A phenylalanine on a beta strand is the only aromatic residue at our site on the target, a YheU family protein from Gammaproteobacteria. The rest of the site mixes hydrophobic, polar and charged side chains.

The target sequence is: MGQLNIPWQELSKDALDGVIQEFVTREGTEYGALEVSMADKCHQVRQQLERGEALITFDESTQSCSIVPVG

The binder is a 121-residue nanobody that starts as: QVQLVESGGGMVQPGGSLRLSCAASGFTSDDYFESWVRRAPGKGPEWVSVIGSRTGYISYADSVEGRFTISRDNAKNTLYLQMNSLKPEDTALYYCARLEFSSSPFAGQYWGQGTQVTVSS

The two are predicted to dock like this:
């Protein structure tokens, strides 16, 4: 009820990149190969969105976006 | 600075129509969603409809689809909700909301103060 689906196509490149990076950062990062691993994770999430395998949602209670699997 | 101002609410009989307006000012982002959200007495917020700034994406809650029409006049920076075939269940305080995006995740969500719609025989 308090969630809104946000089509990834409605976001500019910069906005979409920001949402993806924020989401990946919340899942945590490993020290060492961090920037390669983070870049790979962001690319993977972007592909999932483009393939229709994931959705961006905005949750009013947390005032944040999440990326959730279609299902 | 930034402001959303709703208007157009009122009392109407079932089956009637109203058109709500939401005038936006002070916003500079081109990357946003604008929406109508309603809060019925004793209930939490319910997303009614949304329109996106880039492609004109539009979505409606099932309970209003076919009866309500969201639209926007970009020259006037004003959001509209045309409400037809109103029912007593549509009685609520109607807010417009604006969700802005930036290069950082979420620049913010903004709300107006609401306009009351009362559908009563």

Every structure and outcome here is computed rather than measured, with each mutation's effect inferred from a predicted complex. Numbering runs sequentially along each chain and follows no antibody scheme. Each step mutates the incumbent, the best binder so far, and the nanobody's three binding loops are called CDR1, CDR2 and CDR3.

Does F101->G, in the binder's CDR3, enhance predicted binding? The starting design has no reliable placement on the target, so the phenylalanine's partners are unknown. No, the mutation reduces predicted binding. The variant cannot be placed either, but glycine removes a large hydrophobic surface and loosens the backbone, and either could hurt.

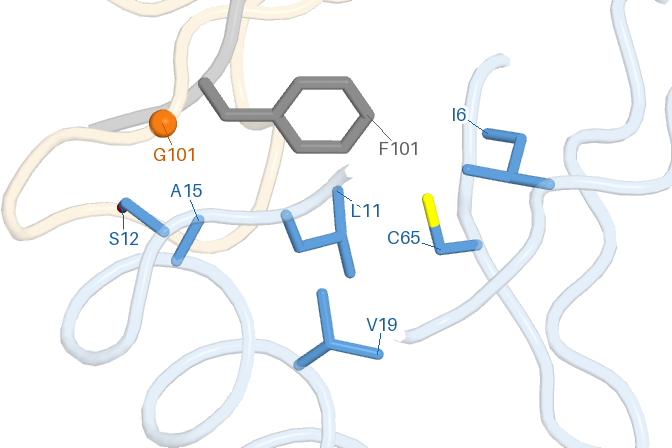
F101->G, with the old side chain in gray, the new residue in orange, and target residues including I6, L11, V19 and C65 in blue. These views use one predicted model apiece and draw its polar contacts as dashes; the text follows the consensus of the predictions, so the two can differ.

Is Y57->V, in CDR2, something I'd regret ordering? Probably, since modelled binding gets worse. There are no trustworthy contacts to compare, though a short, branched valine may lack the reach of a tyrosine.

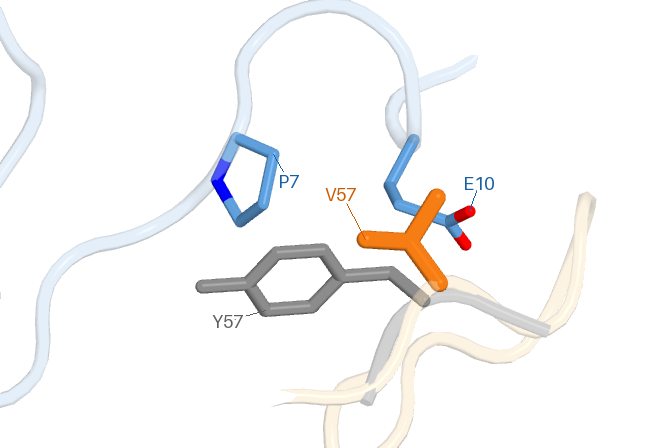
Y57->V beside target P7 and E10.

What's the call on L99->G in CDR3: keep, cut, or indifferent? Cut, because predicted binding worsens. Neither version docks convincingly. Leucine may supply hydrophobic packing or help shape the loop in a way glycine cannot.

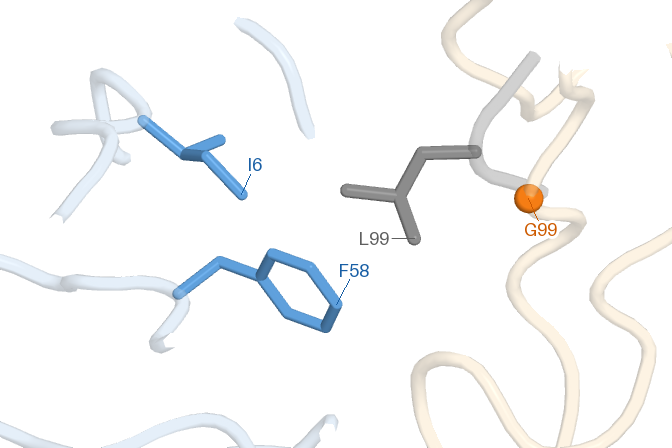
L99->G with target I6 and F58.

Does S103->G, further along CDR3, strengthen the modelled interaction? No, predicted binding is essentially unaltered, and the starting design stays the incumbent. The pose remains uncertain, but the serine's hydroxyl seems to contribute little in this background.

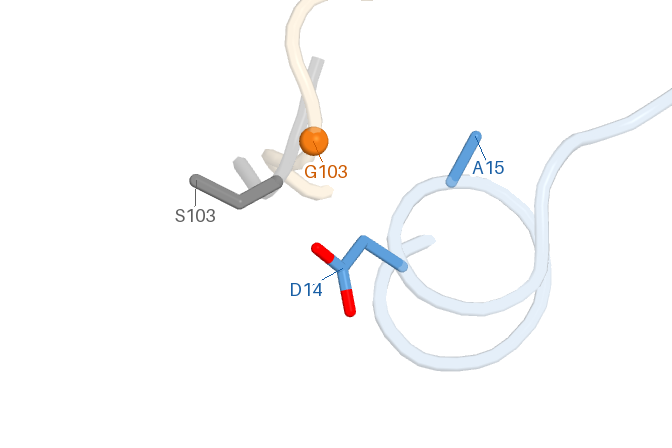
S103->G with target D14 and A15.

Would I regret ordering G56->Y in CDR2 together with F106->R in CDR3? Probably, as binding is expected to weaken. One mutation adds an aromatic ring and the other trades a ring for a positive charge. Without a dependable pose or a separate test, this step alone cannot assign blame.

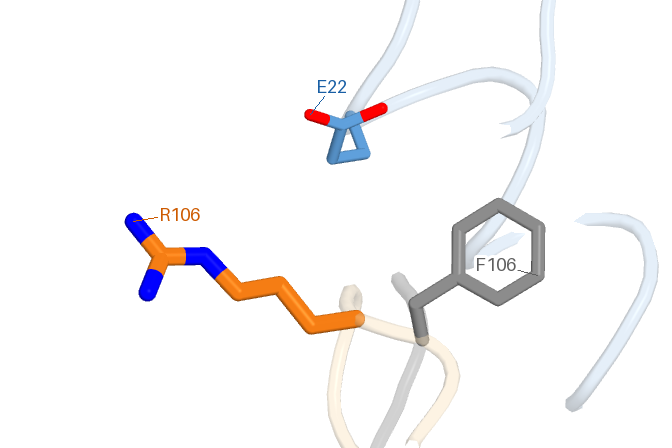
F106->R and target E22, with the old binder laid onto the new pose.

Keep, cut, or shrug at Y57->N in CDR2? Cut, since computed binding drops, again without a settled pose. Polar asparagine and hydrophobic valine both fall short of tyrosine, which suggests that its size or aromatic ring matters.

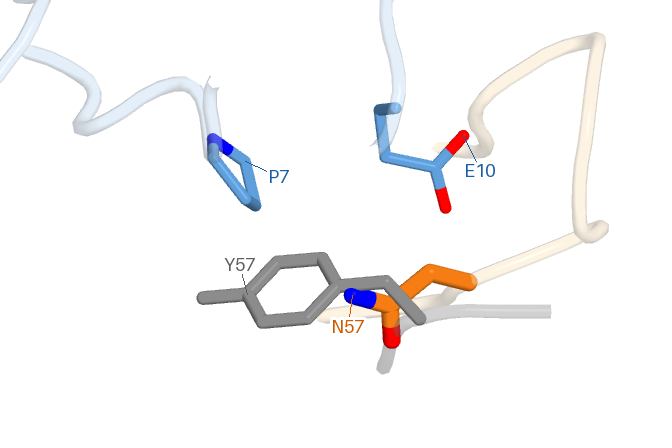
Y57->N beside target P7 and E10.

Does pairing F33->A in CDR1 with R54->N in CDR2 improve predicted binding? No, it reduces it. The binder loses a ring and a positive charge at once. Either might be useful against an acidic target with hydrophobic patches, but no reliable contacts distinguish them.

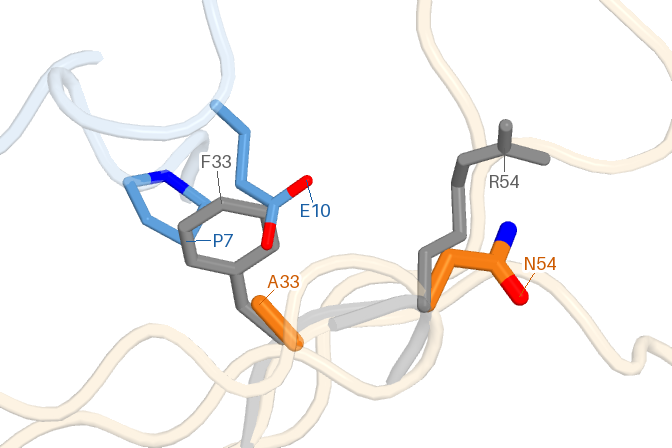
F33->A and R54->N with target P7 and E10, the old binder superimposed on the new pose.

Is the CDR2 pair G52->Y and G56->N an order I'd regret? Probably, because predicted binding gets worse. The docking is too uncertain to say why. Glycines allow tight turns and close packing, so replacing two could disturb the loop.

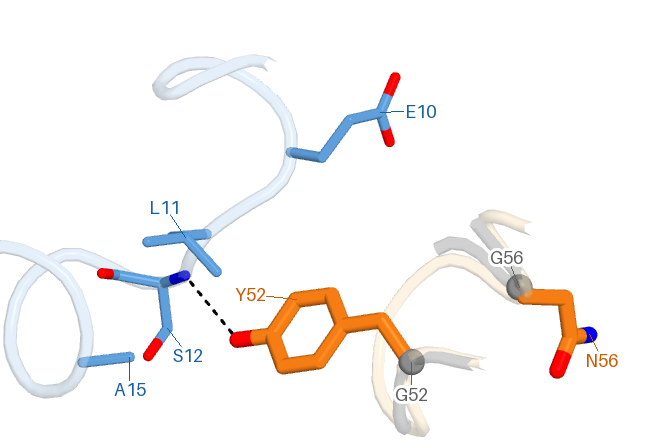
G52->Y and G56->N with target E10, L11, S12 and A15, the old binder overlaid on the new pose.

What's the verdict on L99->P in CDR3? Cut, as modelled binding worsens and the placement stays unresolved. Flexible glycine and rigid proline both lose here, so the missing leucine side chain is the simplest shared explanation.

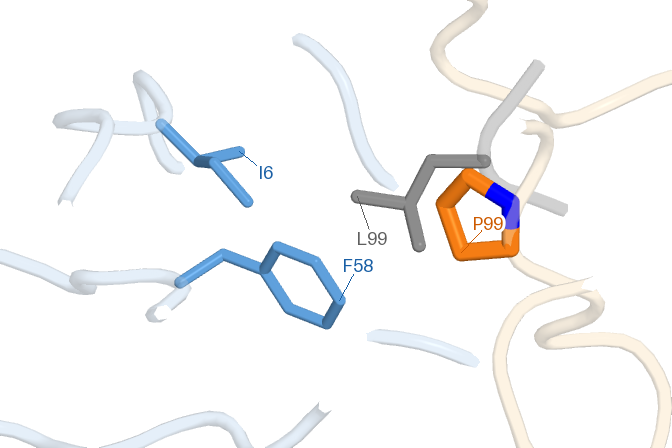
L99->P with target I6 and F58.

Does G52->S, in CDR2, enhance computed binding? No, it comes out about the same, and the mutation is not carried forward. No clear pose emerges, but this position apparently tolerates a small side chain.

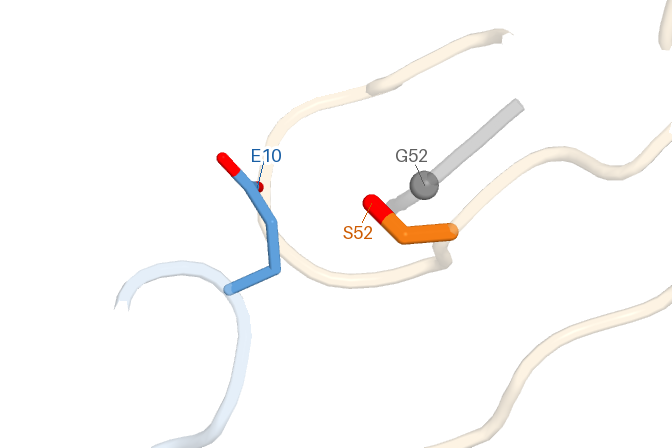
G52->S with target E10.

Would I be sorry to order R54->H in CDR2 with L99->G in CDR3? Probably, since predicted binding falls. Contacts cannot be assigned, and L99->G is already unfavorable alone, so we learn little about the histidine.

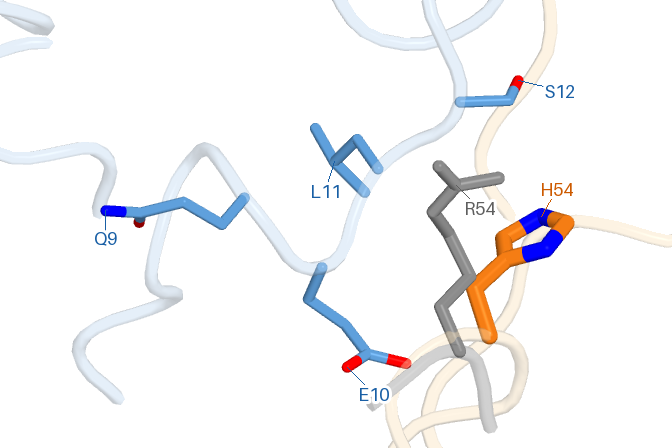
R54->H with target Q9, E10, L11 and S12.

Keep, cut, or indifferent on F33->S in CDR1 plus S102->F in CDR3? Cut, because binding is predicted to worsen. In effect, the pair moves a phenylalanine between loops. With no credible pose, the fault could lie with the lost ring, the added one, or both.

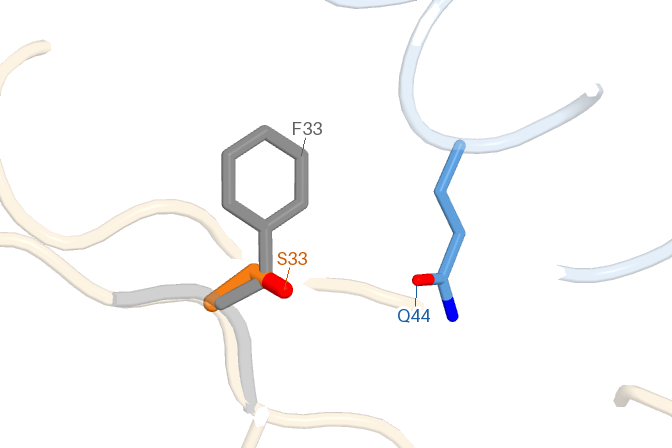
F33->S and target Q44, with the old binder laid onto the new pose.

Does F33->R in CDR1, combined with F106->Y in CDR3, help modelled binding? No, it reduces it. Swapping a ring for a charge is more drastic than adding a hydroxyl, but the uncertain structures cannot separate the two effects.

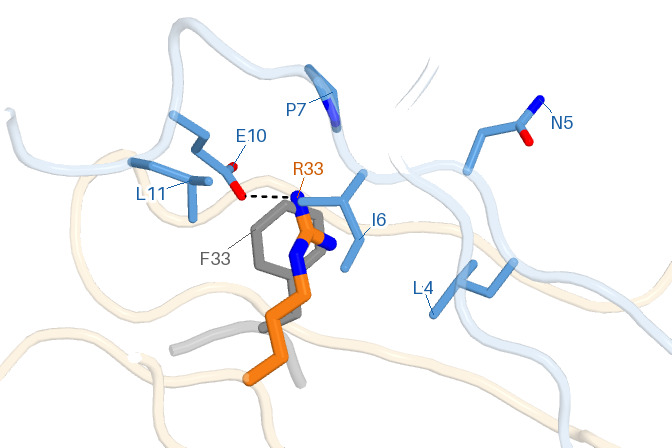
F33->R with target residues including L4, I6, P7 and E10.

Is G52->K, in CDR2, one I'd regret? Probably, as expected binding gets worse. The pose is still unreliable. Since serine is tolerated while lysine and the tyrosine-containing pair both lose, space at this position may be limited.

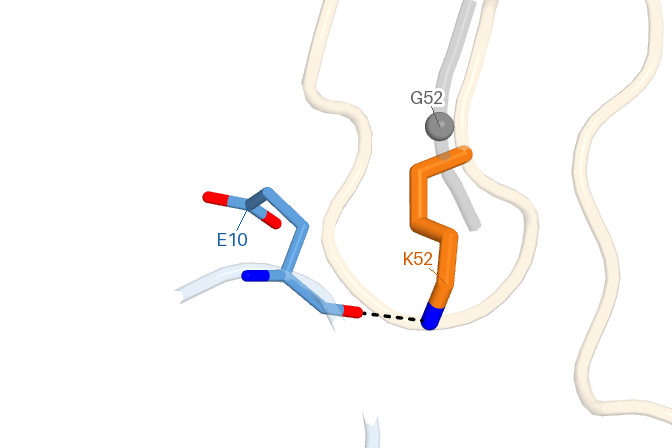
G52->K with target E10.

What's the call on CDR1's F33->R by itself? Cut, since predicted binding worsens, with no dependable contacts to explain it. This isolates a cost at binder position 33. Together with the alanine and serine pairs, it suggests a preference for a large hydrophobic residue.

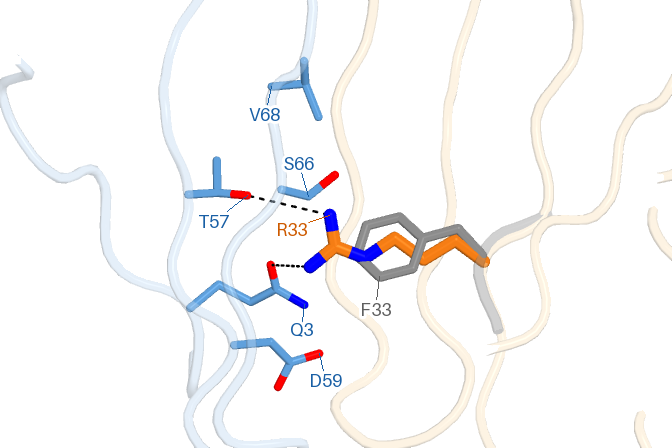
F33->R with target Q3, T57, D59, S66 and V68, the old binder superimposed on the new pose.

Does CDR3's F106->R enhance predicted binding on its own? The old phenylalanine has no assignable partners. Yes, predicted binding improves, and this variant becomes the incumbent. The binder can now be placed, with R106 just brushing target Q63. So faint a contact hardly explains the gain, though a positive charge may suit this acidic protein. The result also points to G56->Y as the liability in the earlier pair, at least alongside R106.

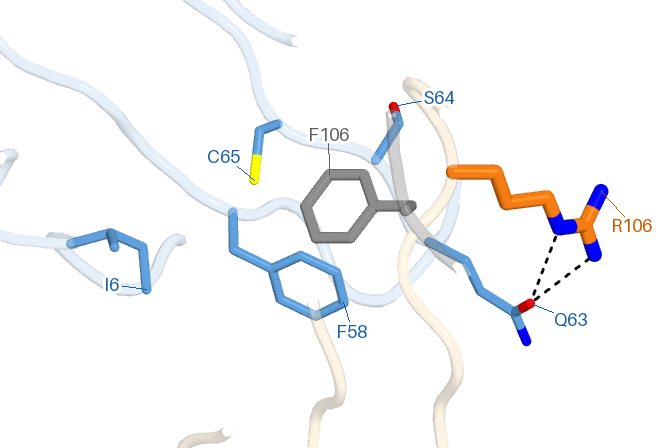
F106->R with target I6, F58, Q63, S64 and C65.

Would I regret adding P105->G, replacing a CDR3 proline that rests against target E22? No, predicted binding improves greatly, and G105 joins R106 in the incumbent. The glycine only grazes G18, V19 and E22 on a target helix, but contacts shift elsewhere. Binder D31 now packs against target S12 and A15, and binder F33 moves from target L4 to P7. Binder W47 loses its contact with target F58, as does binder T55 with target Q9. Removing proline's bulk and backbone constraint plausibly lets CDR3 fit the helix and the whole nanobody settle differently.

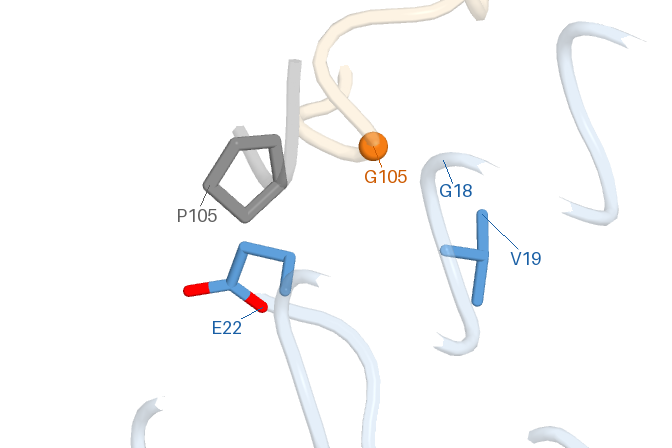
P105->G beside target G18, V19 and E22.

Keep, cut, or indifferent on T55->R in CDR2 with A107->P in CDR3? The threonine packs against target E10 and hydrogen-bonds to it through both side chain and backbone, while the alanine lies against target F58. Keep, because modelled binding improves, and both mutations enter the incumbent.

R55 retains the backbone hydrogen bond to target E10 and trades the other contacts for a hydrogen bond to the backbone of target Q9. P107 touches target C65 as well as F58. Elsewhere, the backbone of binder Y57 gains a hydrogen bond to target E10, and binder S103 loses its packing against target D14. Binder R106 now lies against target E22, though close to the like charge of target R26. Proline may fill the hydrophobic patch better, and arginine may offer useful reach, but neither is tested alone.

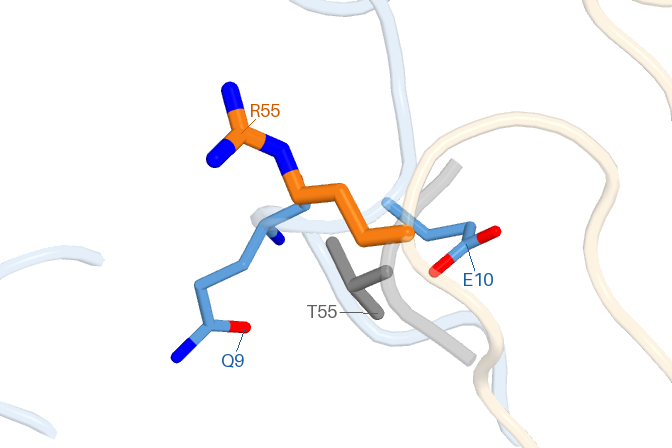
T55->R beside target Q9 and E10.

The best design overall carries T55->R, P105->G, F106->R and A107->P. It ranks far above the start in predicted binding, and its interface is modelled with confidence.

Its sequence is: QVQLVESGGGMVQPGGSLRLSCAASGFTSDDYFESWVRRAPGKGPEWVSVIGSRRGYISYADSVEGRFTISRDNAKNTLYLQMNSLKPEDTALYYCARLEFSSSGRPGQYWGQGTQVTVSS

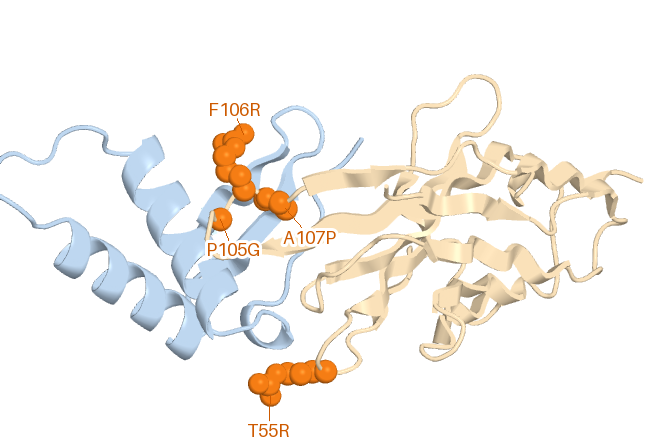
The final complex, with the target in pale blue, the binder in pale orange, and side chains that differ from the start as orange spheres.

So what does this target want? The predictions favor hydrophobic cover for its N-terminal region and strands. Binder F33 sits against target I6, P7, E10 and L11, and binder F101 against I6, L11, V19 and C65. Binder Y57 covers target P7 and E10, while binder L99, P107 and Q109 gather around target F58. The framework contributes too, with V37, P45, W47 and W111 surrounding target M1, although no step tests those positions.

The modelled polar contacts center on two target glutamates. E10 takes hydrogen bonds from the CDR2 backbone at S53, R54, R55 and Y57, so that loop's shape probably matters. E22 forms a salt bridge with binder R106, which also hydrogen-bonds to the backbone of target T62. Binder D31 and Q109 add hydrogen bonds to target S12 and Q63, respectively.

On the binder, the predictions favor aromatics at 33, 57 and 101, leucine at 99, a small residue at 52, glycine at 105 and arginine at 106, with R55 and P107 supported as a pair. They argue against trimming the hydrophobic anchors, putting arginine at 33, crowding 52 or probably 56, and keeping proline at 105 where CDR3 meets the target helix.